The target is a universal stress protein from Clostridiaceae. Its binding site combines a β-strand with neighbouring helices and loops, and the starting design is a minibinder of 85 residues.

Target sequence: MKKILIAYDGSKYANKALFKGSEIAEKFGSDLKILYVIDDTPYRKGLIEADAAFQKLKEAVLEKSQEILEKGLKNLENFSGKIDSAIEFGHPAHKIIDVAEKEEMDLIVMSNRGLGSFQKVMLGSVSHKVLSHSKVPVLIVK

Starting design: MSRALELFAFLFGLEAEPPAPPEEFEDEDDDEEYVEFQYPATSKDGERYRIVVYYNPEYGNFLIVLLDPDKDVVAVFGYSADLDQ

The site comprises the target's strand at V138–V141, helical patches around K20–F28 and H128–S132, and a loop spanning L115–L123. All structures and binding effects described here are inferred by computation, and none is measured. Each trial alters the working design, the best binder so far, and is judged against it. Residues belong to the binder unless assigned to the target.

## Trial 1: V76A/G78E/S80T

V76A/G78E/S80T is likely a major setback. No reliable complex emerges. In the starting design, V76 and G78 of strand 4 form backbone hydrogen bonds with target I140 and V138, while loop residue S80 only grazes the target. Alanine may lose valine's packing against target L115 and V121, and glutamate may crowd the paired strands, but the effects cannot be separated.

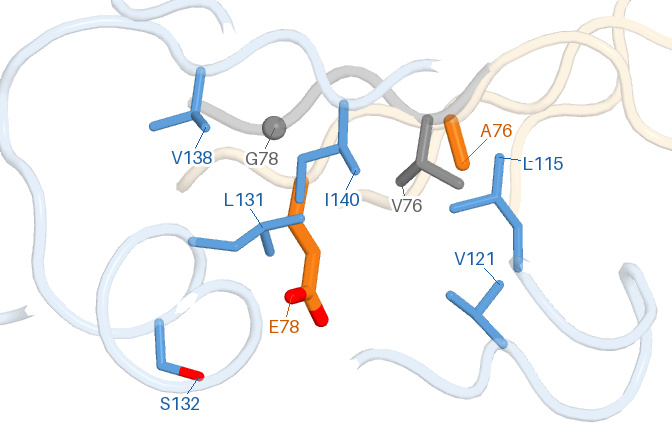
V76A/G78E overlaid on the earlier pose near target L115, V121, V138 and I140, with old side chains gray, new ones orange and target residues blue. Each close-up shows one of several predicted models, with close polar atoms joined by dashes; some don't hold up in repeat predictions, and the text doesn't count them.

## Trial 2: F10E/V73G

If the binder undergoes F10E/V73G, its complex is predicted to form far less readily. Beforehand, F10 in helix 1 rests on target F28, and loop residue V73 on target L115, S117 and F118. Both hydrophobic side chains disappear, and without a dependable pose either replacement could be responsible.

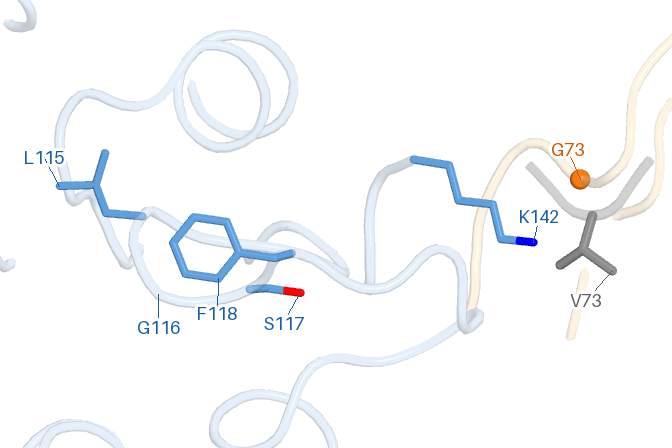
V73G beside target L115–F118 and K142.

## Trial 3: F12H/E33K

For F12H/E33K, the computed consequence is a large loss in complex formation. No credible pose remains. F12 in helix 1 ordinarily lies against target K20 and L139, whereas loop residue E33 has no lasting contact. The more polar histidine is thus the likelier cause, although the charge reversal may contribute.

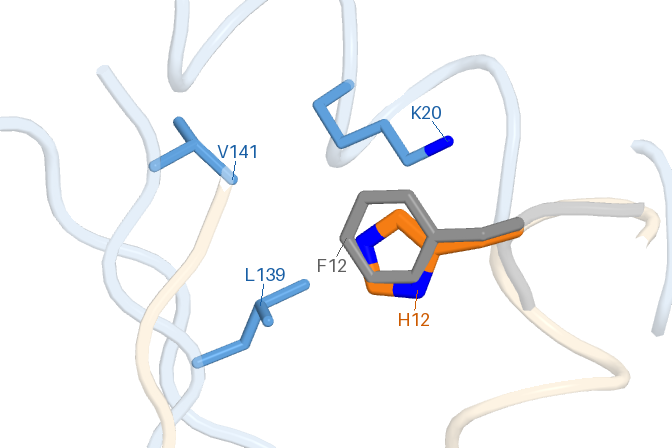
F12H overlaid on the earlier pose near target K20, L139 and V141.

## Trial 4: F10S

When introduced into this binder, F10S has little effect on predicted binding. Serine keeps the backbone hydrogen bond to target K27 but gives up the packing on target F28. Some other contacts lapse, while L11 reaches target L107. The aromatic ring appears dispensable, but the working design keeps F10.

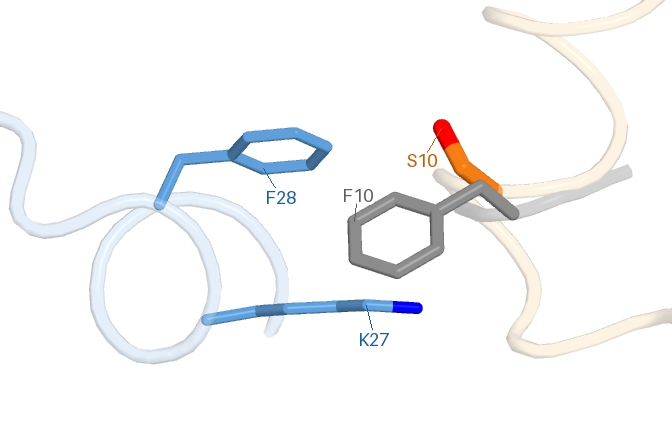
F10S beside target K27 and F28.

## Trial 5: L7R/A75Q

L7R/A75Q is likely a severe setback. The complex can no longer be placed with confidence. L7 in helix 1 normally leans on target F28, and A75 in strand 4 brushes target L115 and L139–V141. Either longer, polar side chain may fit poorly against these largely hydrophobic surfaces.

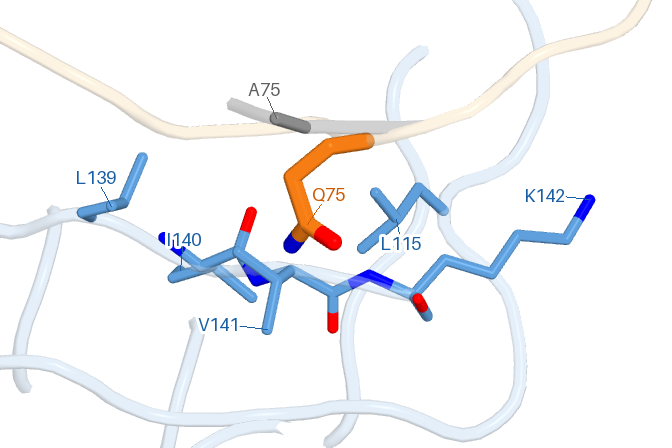
A75Q overlaid on the earlier pose near target L115 and L139–K142.

## Trial 6: E33Y/V76K

With E33Y/V76K, the complex is expected to form much less readily, and its pose becomes uncertain. Because E33 has no steady contact, suspicion falls on V76K, which would put a charge where valine meets target L115 and V121.

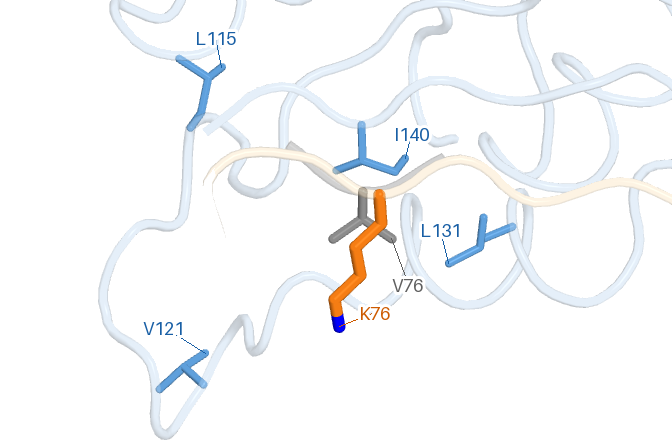
V76K near target L115, V121, L131 and I140.

## Trial 7: N61D

The modelled consequence of N61D is a loss in complex formation. N61 in strand 3 hydrogen-bonds to the backbone of target L131, whereas aspartate makes no stable contact, plausibly because its side chain cannot donate a hydrogen bond. Nearby Y59 also loses target L123 and H128, and new backbone bonds to the target's loop do not appear to compensate.

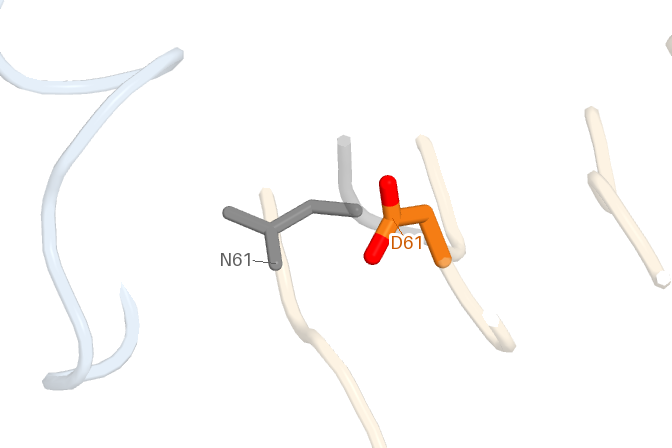
N61D, with the old binder overlaid on the new pose and no target residue close enough to draw.

## Trial 8: F12E

Introducing F12E impairs predicted binding. Glutamate abandons phenylalanine's contacts with target K20 and L139 and merely skims target V141, while F8 and L11 move onto target L139. As with histidine in trial 3, the result suggests that this site prefers a nonpolar side chain.

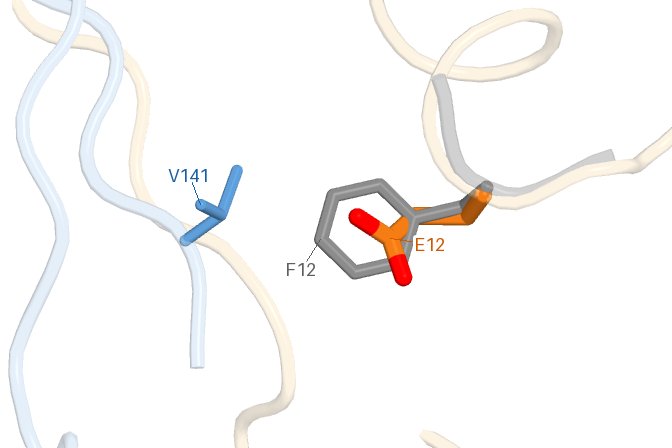
F12E near target V141, with the old binder overlaid on the new pose.

## Trial 9: E33D/N56Y/Y59K

E33D/N56Y/Y59K is likely a setback. Positions 33 and 56 make no persistent contact before or after. Loop residue Y59, however, spans target V121, L123, H128 and L131 and hydrogen-bonds to the target's V121 backbone, all of which lysine forfeits. N61 loses its bond too. Removal of the ring is a plausible cause, though it is not tested alone.

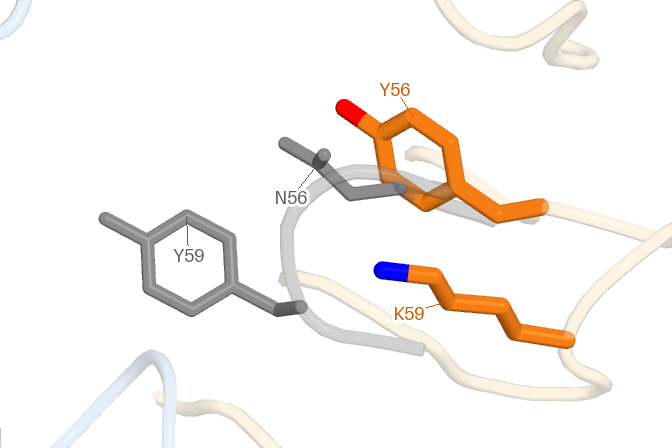
Y59K/N56Y, with the old binder overlaid on the new pose and no target residue close enough to draw.

## Trial 10: V52I

If the binder undergoes V52I, its complex is predicted to form more readily. Valine in strand 2 scarcely reaches target F118, whereas isoleucine packs against it. The extra carbon probably closes a gap while preserving the β-branched shape that suits a strand. V52I enters the working design.

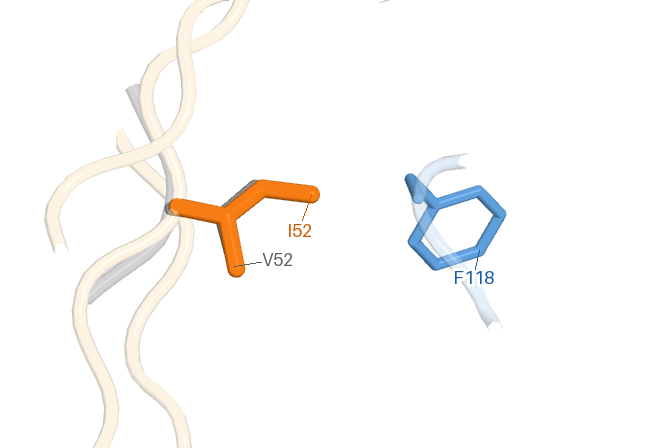
V52I beside target F118.

## Trial 11: D29N

D29N makes no appreciable difference to computed complex formation. Neither aspartate nor asparagine at this position in helix 2 steadily touches the target, so the charge seems unimportant. The working design is unchanged.

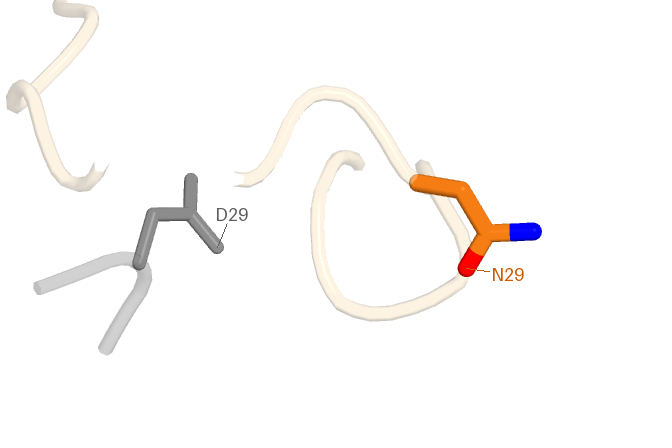
D29N, with the old binder overlaid on the new pose and no target residue close enough to draw.

## Trial 12: L11M/V35I/V76I

In this binder, L11M/V35I/V76I improves predicted binding. M11 retains leucine's backbone bonds to target K20 and K27 and its packing on target I24, but loses target F28. I76 keeps target L115 and the bond to target I140, but loses target V121. Loop position 35 stays out of contact.

Elsewhere, V73 gains a backbone bond with target G116, and Y59 shifts from target V121 and L123 toward target S132. These mixed changes do not clearly explain the gain. All three replacements are carried forward.

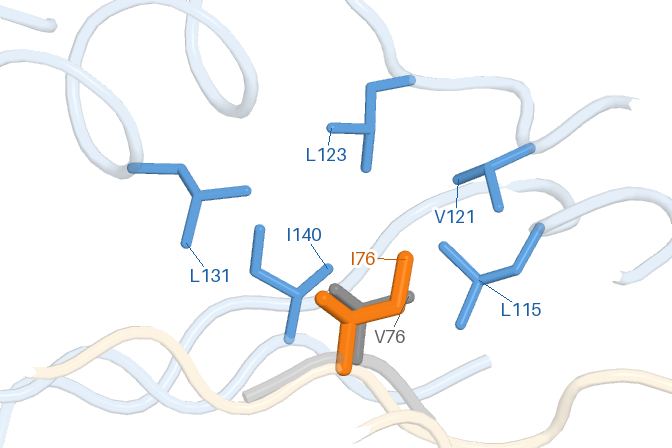
V76I among target L115, V121, L123, L131 and I140.

## Trial 13: G13F/V74L

G13F/V74L is likely a substantial setback. F13 packs on target E23 and K27, where the loop glycine only grazed the latter, and L74 preserves strand 4's backbone bond with target K142. However, N61 loses its bond to target L131. Losing glycine's flexibility or valine's strand preference may outweigh the added packing.

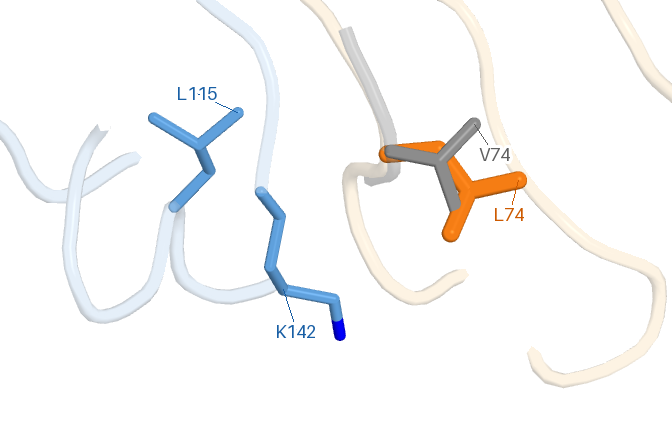
V74L near target L115 and K142.

## Trial 14: V73G

After V73G alone, the complex is expected to form far less readily. No trustworthy pose survives. Valine lies along target L115–S117 and bonds to the target's G116 backbone. Glycine removes the side chain and may loosen the loop leading into strand 4, which could also account for trial 2.

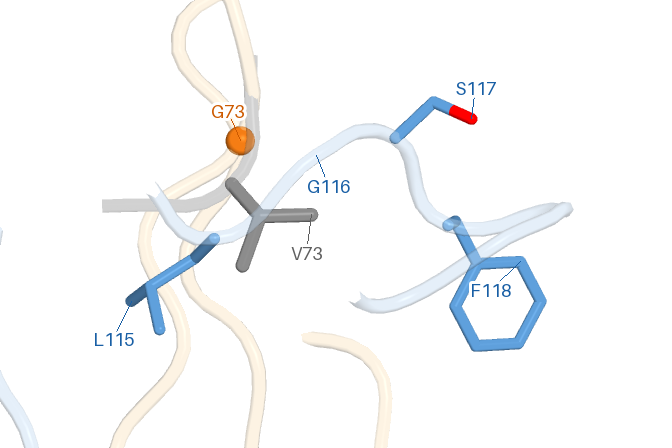
V73G overlaid on the earlier pose near target L115–F118.

## Trial 15: F10W/F12E/G78W

F10W/F12E/G78W brings a large predicted loss in complex formation and leaves the pose unresolved. It enlarges the ring against target K27 and F28, puts a charge by target L139, and adds bulk opposite target V138. F12E is already unfavorable alone, but each replacement's share is unknown.

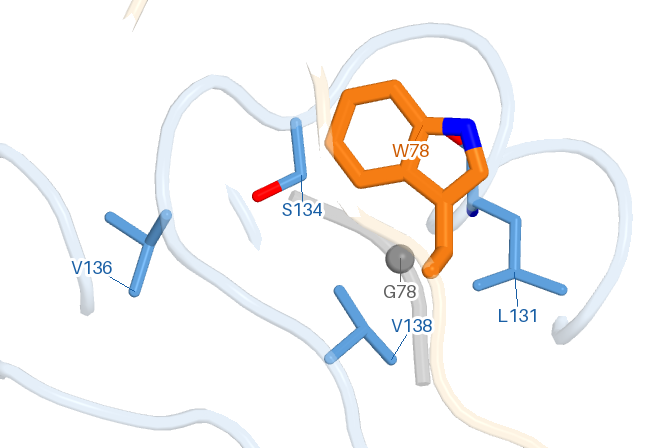
G78W near target L131, S134, V136 and V138.

## Trial 16: F10Y/M11I/D31A

When introduced together, F10Y/M11I/D31A impair modelled binding. Y10 still meets target K27 and F28, I11 still meets target I24, and both keep their backbone bonds. Loop position 31 remains out of contact. The contacts do not explain the decline, although β-branched isoleucine generally suits a helix less well than methionine.

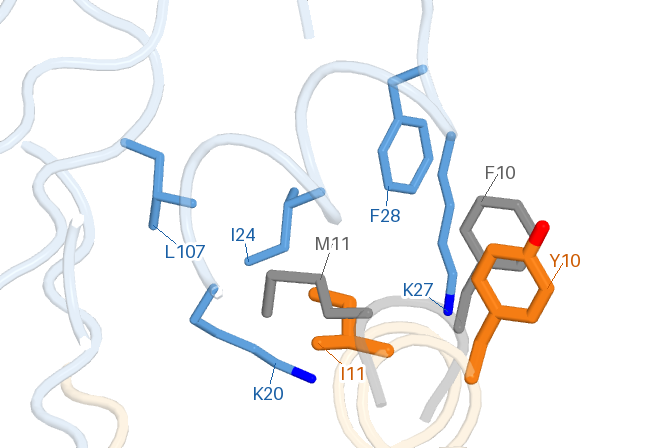
M11I/F10Y near target K20, I24, K27, F28 and L107.

## Trial 17: D72E/V73A

D72E/V73A is likely an improvement. Loop position 72 only brushes target K142 with either acid. A73 surrenders valine's packing and its bond to target G116, leaving light contact. Meanwhile, Y54 gains a hydrogen bond to the backbone of target F118, and Y59 regains target V121 and L123.

Alanine may allow this resettling without making the loop as flexible as glycine does, though its effect cannot be separated from that of D72E. Both join the working design.

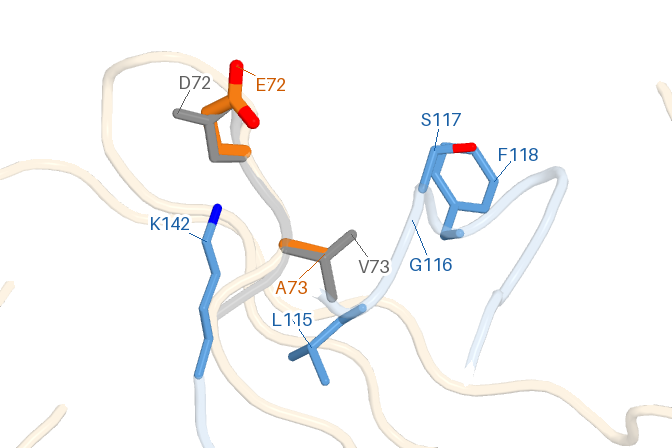
V73A/D72E near target L115–F118 and K142.

## Trial 18: G78W

If the binder undergoes G78W alone, its complex is predicted to form much less readily, so the replacement is not kept. The backbone bond with target V138 persists, but Y54 loses its bond to target F118, and Y59 loses target V121 and L123. Despite new packing by L67 and Y79, the bulky ring probably pushes the binder out of position.

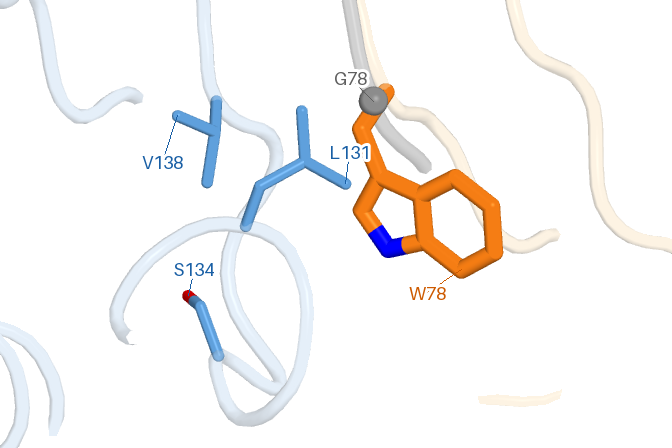
G78W near target L131, S134 and V138.

## What the predictions favor

The best design is that of trial 17, carrying L11M/V35I/V52I/D72E/V73A/V76I. Its interface is confidently modelled, and its predicted binding is far better than that of the starting design.

Final design: MSRALELFAFMFGLEAEPPAPPEEFEDEDDDEEYIEFQYPATSKDGERYRIIVYYNPEYGNFLIVLLDPDKEAVAIFGYSADLDQ

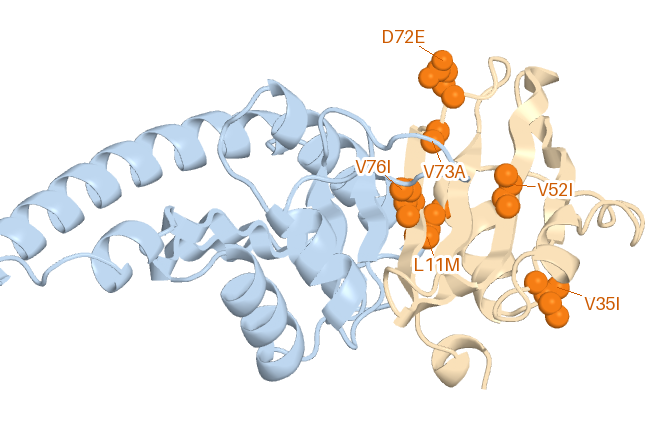
The final complex, with the target pale blue, the binder pale orange and side chains that differ from the start as orange spheres.

The predictions favor a binder that pairs a strand with the target's own, through backbone bonds from positions 74, 76 and 78 to target K142, I140 and V138. Along it, they favor a branched hydrophobic residue at 76, against target L115 and V121, and glycine at 78, with F77 covering target P137–L139.

On one flank, the favored arrangement places isoleucine at 52 against target F118, with Y54 bonded to that residue's backbone. An aromatic residue at 59 covers target V121, L123, H128 and L131, and a hydrogen-bond donor at 61 meets the target's L131 backbone. On the other flank, hydrophobic L7, M11 and F12 cover target F28, I24 and L139, while position 10 tolerates serine.

The clearest features to avoid are an acid at 12 or 61, glycine at 73 and bulk at 78, each unfavorable on its own. Charges at 7, 59 and 76 also look unfavorable, although these appear only alongside other replacements.